Design review of a minibinder against a Galbibacter lipocalin family protein

The starting design is a helical minibinder of 91 residues that lays its first two helices across strands and loops of a lipocalin family protein from Galbibacter. All structures here are models, and every gain, loss or tie is calculated, not measured.

Target sequence: MKRFLFFSLLTLFITFTSCSNDDDGYTPYNQRLIGQWFLTGVTQNGMLTAPDECTSQTYLNFVNLEDVITQSYGKDMNDVCNSTAAEAFKYAVSENLQLVLFDDEEAFNIFDIIDLTGNELTIEDSGNGIQLVFQK

Starting binder: NNKVSVSSGISEPELEKLVQEVKEELKKYFKKLIRELKGPSRDVLYEILQGVVELLDIIQDAKNSGEFDKEELIELIKERVAELKEELEGR

The predicted pose of the binder on its target:
């Protein structure tokens, strides 16, 4: 009988203190990603290279918690600035800071998030070590 | 972050190679799943994506623990993809 009362008090105290836990439901990274991020740097083998004025228009726009739009810009062989069409992907971020982008046409990309601040996002392609630096 | 845990024992380049091989298998099996579902709805794509990140976390945790078994992880990927296909067909 006395053991029952002791366990009941302990259980009740623990239950009240551990109610409501937002940190377990979803990663916080999706909300921190929301917004438009422009390419400001590319690193390979530790060398940072700034993109030219055309390529710097390249962006990731996390429009909501599950959708991202990207558009790549680059100069063609005639030195004219062109872009891809804007492309939409679904995205998610793992607990270990891996960003996944894919669509229903079998595009499938896995990046490591190397740095995420309020104004800087650095991602690295898992397979080749190329880092992309973006800024808001 | 992500770098690192190189204390001893296992060659880090060998471990990185095994991790990349498992990730390539993961991409292969999920691409096949998406193709077999033939134009999955956005809700189905969301569920697929949750399966991907779950497996990526398992792979990373195995790497970090120092108990990395490539063939066991590939079998887990196959099993999880088969489960997802059965759950998601016809939605």
């Amino acid at each position: 009988m006395k053991r029952f009362l002791f366990f009941s008090l302990l259980t009740l105290f623990i239950t009240f203190t551990s109610c409501s836990n937002d940190d377990d439901g979803y990663t916080p990274y999706n909300q921190r990603l929301i917004g438009q991020w422009f390419l400001t740097g590319v690193t390979q083998n530790g060398m940072l290279t700034a993109p030219d004025e055309c390529t710097s228009q390249t962006y990731l726009n996390f429009v909501n918690l599950e959708d991202v739009i990207t558009q790549s810009y680059g100069k063609d062989m005639n030195d004219v600035c062109n872009s891809t069409a804007a492309e939409a992907f679904k995205y998610a971020v793992s607990e270990n800071l891996q960003l996944v982008l894919f669509d229903d046409e079998e595009a499938f990309n896995i990046f490591d998030i190397i740095d995420l601040t309020g104004n800087e996002l650095t991602i690295e392609d898992s397979g080749n070590g190329i880092q992309l630096v973006f800024q808001k | 972050n992500n770098k690192v845990s190189v204390s001893s024992g296992i060659s880090e380049p060998e471990l990185e190679k095994l991790v990349q091989e498992v990730k390539e298998e993961l991409k292969k099996y999920f691409k096949k799943l998406i193709r077999e579902l033939k134009g999955p709805s956005r809700d189905v794509l969301y569920e697929i994506l949750q399966g991907v990140v779950e497996l990526l976390d398992i792979i990373q945790d195995a790497k970090n623990s120092g108990e990395f078994d490539k063939e066991e992880l590939i079998e887990l990927i196959k099993e999880r993809v088969a489960e997802l296909k059965e759950e998601l067909e016809g939605r």

Binder helix 1 covers the target's F108 and I110, while helix 2 runs over F102, V100 and A92. Around this hydrophobic middle, binder R35 and R42 form salt bridges with target E106 and D67, and binder D57 and D61 hydrogen-bond to the target's N96 loop. Each variant is built on the incumbent, the best design so far, and compared with it. Edited residues are always the binder's, and the residues they touch are the target's.

The first variant combines K27→W and Y46→F. K27 lies against F108 and I110, and Y46 only grazes Y26 and E66. Computed binding drops sharply. No reliable pose emerges, so it is unclear whether the bulky tryptophan or the missing tyrosine hydroxyl matters.

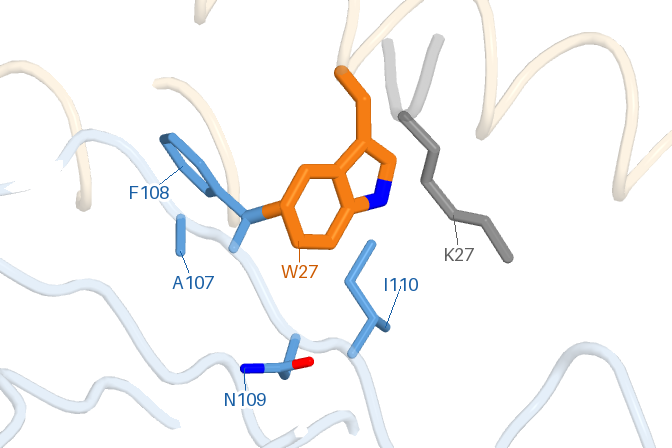
K27→W beside target F108 and I110, with the old side chain gray, the new one orange and target residues blue. In every panel, a dashed line is a polar contact in that particular model; the description keeps to bonds found in a majority of the models.

K31→R and D57→N alter a lysine resting on F108 and an aspartate that hydrogen-bonds to S94, N96 and the backbone of E95 and N96. This variant ranks far lower. R31 still meets F108, but the binder shifts and N57 loses the bonds to S94 and the N96 backbone. A carboxylate may accept this cluster of hydrogen bonds better than an amide.

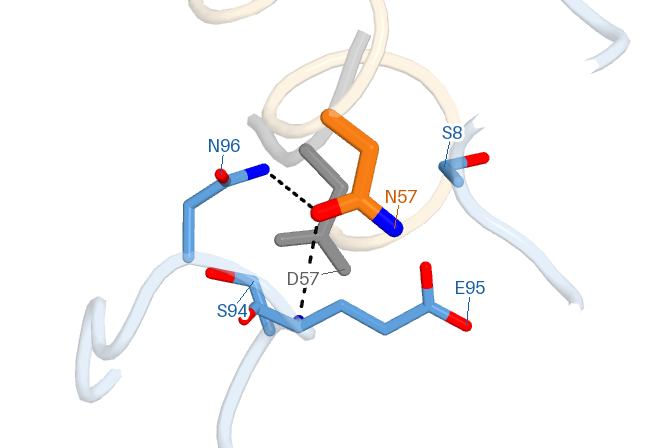
D57→N near target S94, E95 and N96.

Q20→N shortens a residue bonded to the S126 backbone, and R42→T replaces the salt-bridge partner of D67. The pair is predicted to destabilize the complex greatly. The model finds no dependable placement, perhaps because the shorter side chains cannot reach those partners.

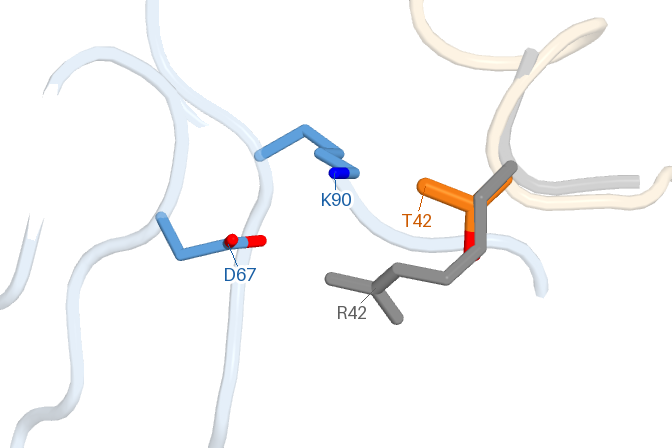
R42→T with target D67 and K90, the variant overlaid on the earlier pose.

N2→S changes a loop residue with no lasting target contact, and L49→Q changes a leucine lying across K90, Y91, A92, V100 and F102. The modelled interaction gets much weaker. Q49 retains only F102, which binder I34 no longer touches. A polar amide is probably a poor fit for this largely nonpolar surface.

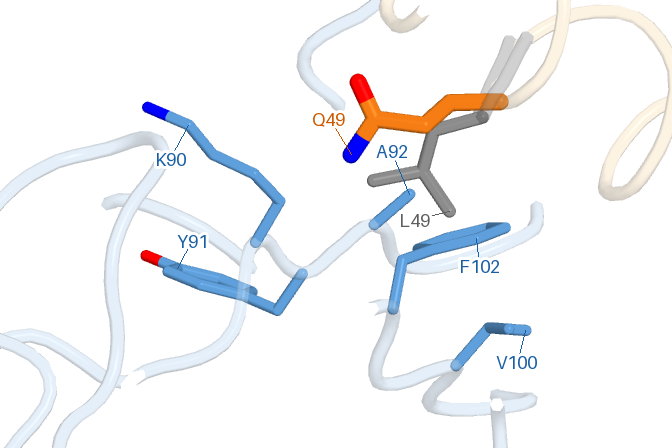
L49→Q among target K90, Y91, A92, V100 and F102.

E12→A falls outside the interface, while V52→F enlarges a residue sitting on V100 and F108. Computed binding goes up, and both edits enter the incumbent. F52 keeps those partners and adds I110, and binder L49 trades F102 for F108, though the R35 salt bridge is lost. Fuller coverage of the hydrophobic patch is a plausible reason, but neither edit is tested alone.

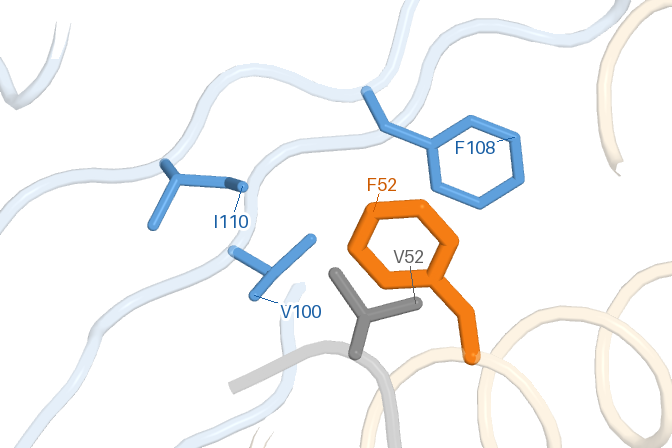
V52→F against target V100, F108 and I110.

L49→Q returns, now with Q60→P. In the incumbent, L49 spans K90, Y91, A92, V100 and F108, and Q60 leans on N96. The edits are predicted to weaken binding severely. The pose shifts, Q49 moves to A107 and F108, and P60 makes no steady contact. The amide may again be unwelcome, and proline probably disturbs helix 2.

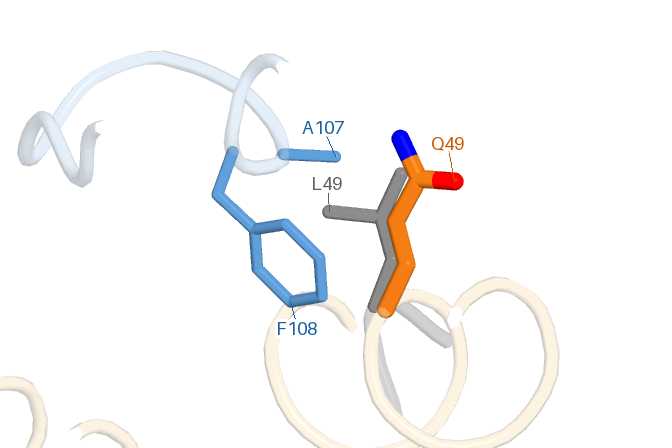
L49→Q near target A107 and F108, the old binder overlaid on the new pose.

L49→G removes that same leucine side chain, and Q50→M replaces a glutamine that just brushes A92. The variant ranks higher and becomes the incumbent. G49 only skims A92 and F102, M50 reaches G25, and binder R35 regains its salt bridge with E106. Glycine may let the helix settle against the target without burying a polar group, although the gain could equally come from methionine.

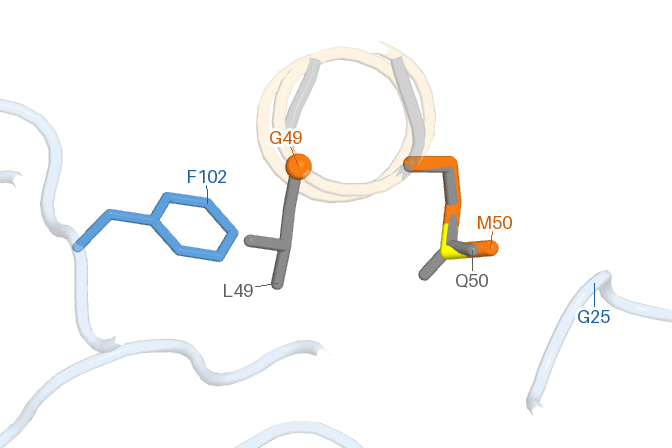
L49→G and Q50→M with target G25 and F102, the old binder overlaid on the new pose.

K27→F and F30→L change two helix 1 residues that rest on F108, with K27 also touching I110. Computed binding falls steeply. The binder docks differently, with F27 against K90, F102, D103 and D104, and L30 against F102 and F108. Moving the ring from position 30 to 27 apparently does not preserve the fit around F108.

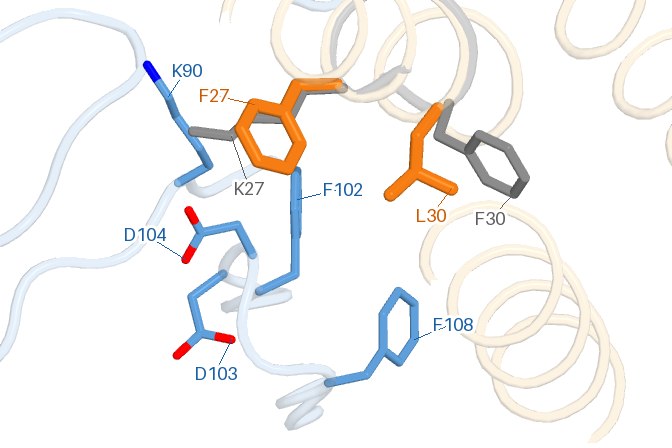
K27→F and F30→L with target K90, F102, D103, D104 and F108, the old binder overlaid on the new pose.

L45→A trims a leucine that now contacts K90, F102, D103 and D104. With it, Y46→I replaces a tyrosine that lies on D24 and Y26 and bonds to the D24 backbone. The modelled interaction gets weaker. A45 is left grazing F102 and I46 grazing E66, so lost packing at this end of helix 2 is the likely cost.

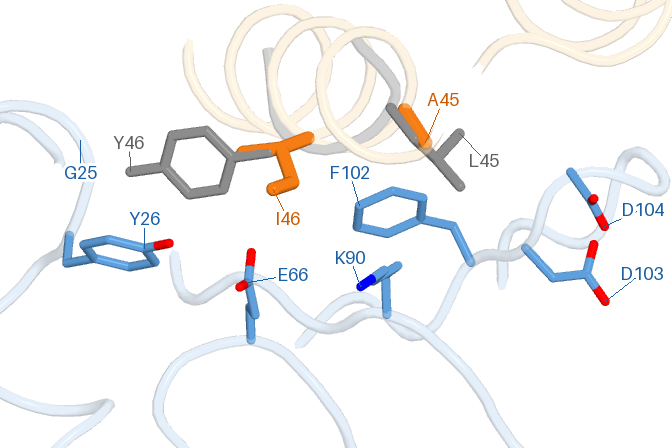
L45→A and Y46→I near target Y26, E66, K90 and F102.

G49→Y puts a ring where glycine skims A92 and F102, and V53→I enlarges a valine seated on A92, V93, S94 and V100. The result ranks much lower. Y49 meets K90, F102 and F108 and bonds to the D103 backbone, while I53 swaps V93 for F102. The pose shifts and binder L45 leaves K90 and F102, suggesting that the added bulk displaces existing packing.

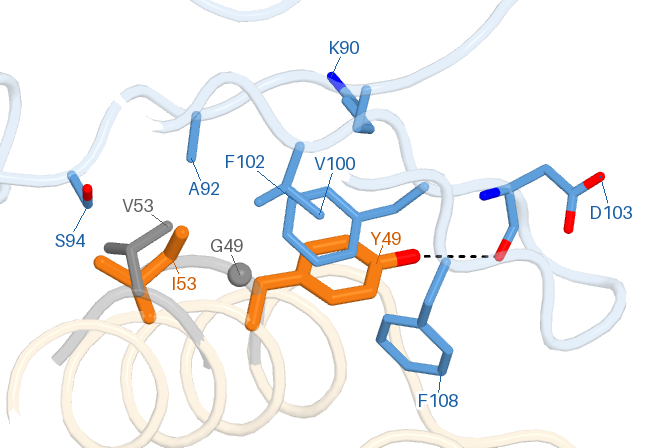
G49→Y and V53→I among target K90, A92, S94, V100, F102, D103 and F108.

R42→Y replaces the arginine paired with D67, and F52→L shrinks the residue covering V100, F108 and I110. A large destabilization of the complex is predicted. No trustworthy pose remains, and the loss of either the charge or the ring could be responsible.

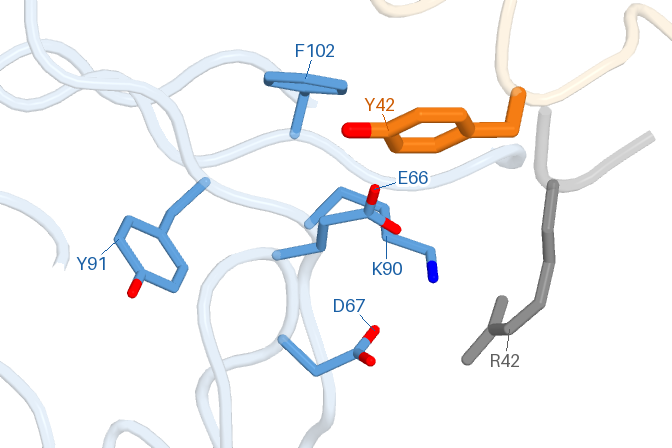
R42→Y near target E66, D67 and K90.

R35→H changes the partner of E106, while F52→W places a larger ring over V100, F108 and I110. Computed binding goes down substantially. H35 hardly reaches E106, and W52 adds F102 as binder L45 loses D103. The extra contact may not repay the broken salt bridge, or tryptophan may be too large.

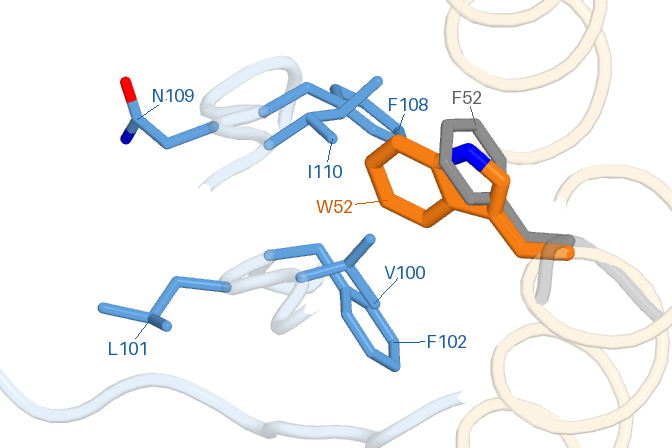
F52→W among target V100, F102, F108 and I110.

K23→V shortens a lysine now resting on I110, and F52→Y adds a hydroxyl to the ring on the neighboring hydrophobic patch. The modelled interaction is far weaker. V23 scarcely touches I110, and although Y52 keeps the phenylalanine's partners, binder K27 loses F108 and Y46 loses Y26 and its hydrogen bond. Burying the hydroxyl or losing the lysine's reach could unsettle the fit.

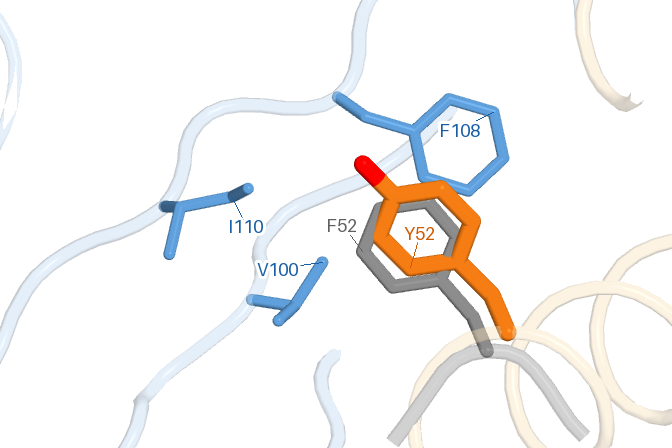
F52→Y against target V100, F108 and I110.

Y46→E replaces the tyrosine on D24 and Y26, and E54→I alters a residue with no steady target contact. The ranking is essentially unchanged, and the incumbent stays. E46 hydrogen-bonds to Y26 but sits near the like-charged E66, while binder Q20 recovers its bond to the S126 backbone. These gains and costs may cancel.

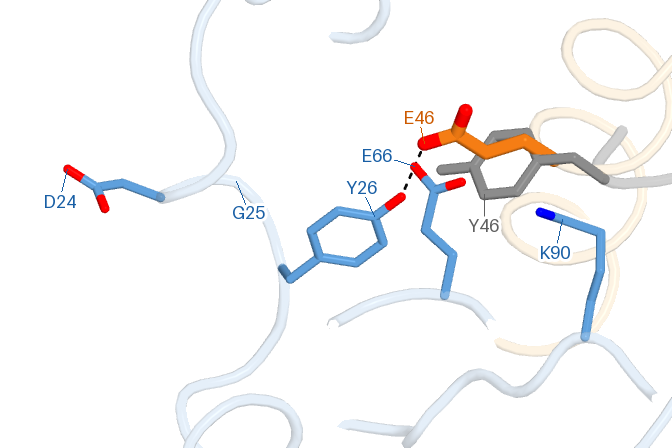
Y46→E near target D24, Y26 and E66.

L56→Y enlarges a leucine lying on Q98 and I110, and Q60→L replaces the glutamine beside N96. Predicted binding weakens drastically. With no credible pose to inspect, crowding at 56 and a nonpolar group against the polar loop are only possible explanations.

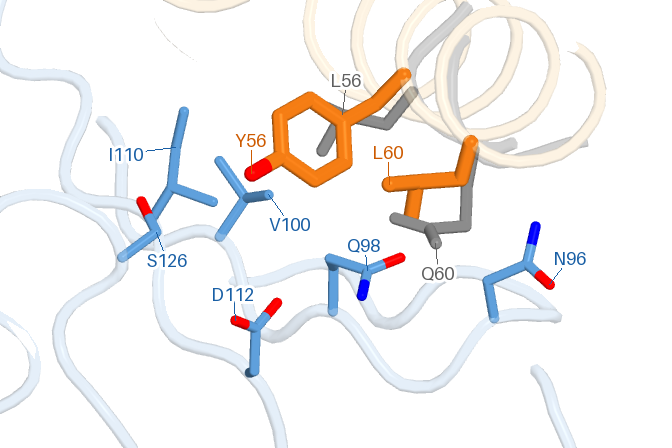
L56→Y and Q60→L near target N96, Q98 and I110.

K27→L changes the lysine across F108 and I110, and L45→I reshapes the leucine against K90, F102, D103 and D104. This variant ranks lower. L27 gives up I110, I45 gives up K90, and binder Y46 loses Y26 and its hydrogen bond. Reach and branching seem to matter here beyond simple hydrophobicity.

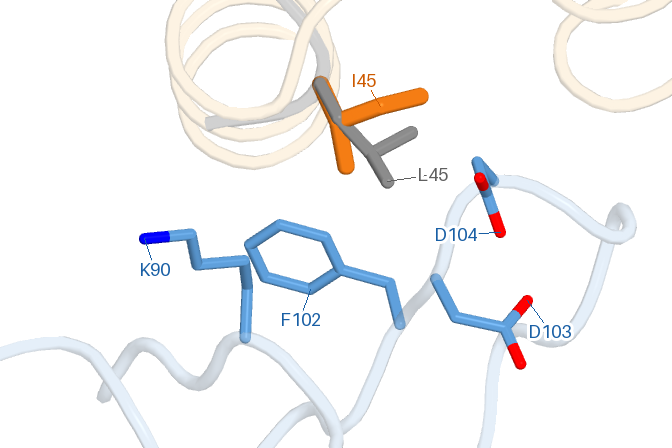
L45→I with target K90, F102, D103 and D104, the old binder overlaid on the new pose.

E54→W and R80→W, the latter in helix 3, replace residues that make no lasting contact with the target. Computed binding stays about level, and neither edit is kept. Neither tryptophan engages the target steadily, yet the pose shifts: binder F30 gains F102, E106 and A107, while K27, K31 and I34 leave F108. The contacts do not explain this movement.

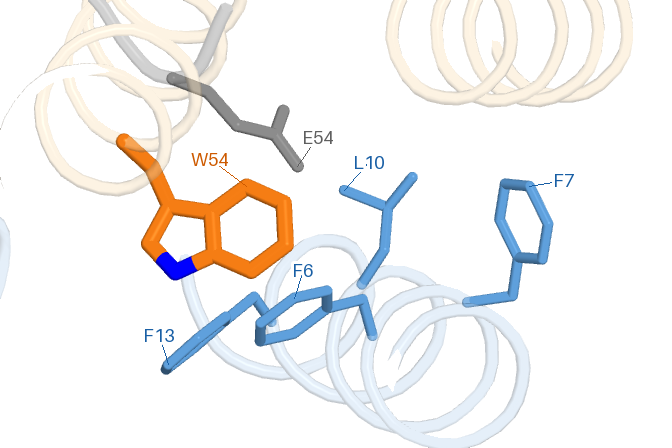
E54→W shown with target F6, F7, L10 and F13.

The best design overall carries E12→A, V52→F, L49→G and Q50→M. It ranks higher than the start, and its interface is predicted with confidence.

Final binder: NNKVSVSSGISAPELEKLVQEVKEELKKYFKKLIRELKGPSRDVLYEIGMGFVELLDIIQDAKNSGEFDKEELIELIKERVAELKEELEGR

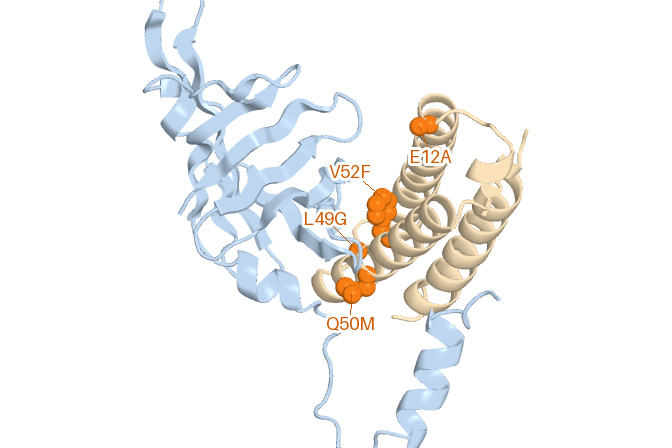
The final complex, with the target pale blue, the binder pale orange and side chains that differ from the start as orange spheres.

The predictions favor a binder that covers the target's V100, F108 and I110 with phenylalanine at 52, flanked by F30, L56 and the long lysines at 23 and 27. Along helix 2 they favor leucine at 45 against K90 and F102, valine at 53, and glycine at 49 together with methionine at 50. At the rim, they support keeping arginines at 35 and 42 for target E106 and D67, and aspartate at 57 and glutamine at 60 for the S94 to N96 stretch. Position 46 appears to tolerate glutamate, and 54 and 80 offer no evident gain.

The modelled results argue against glutamine or tyrosine at 49, leucine, tyrosine or tryptophan at 52, aromatics at 27, proline at 60 and removal of either salt bridge. Because every edit comes with a partner, these preferences are inferences about each position, best supported where several variants agree.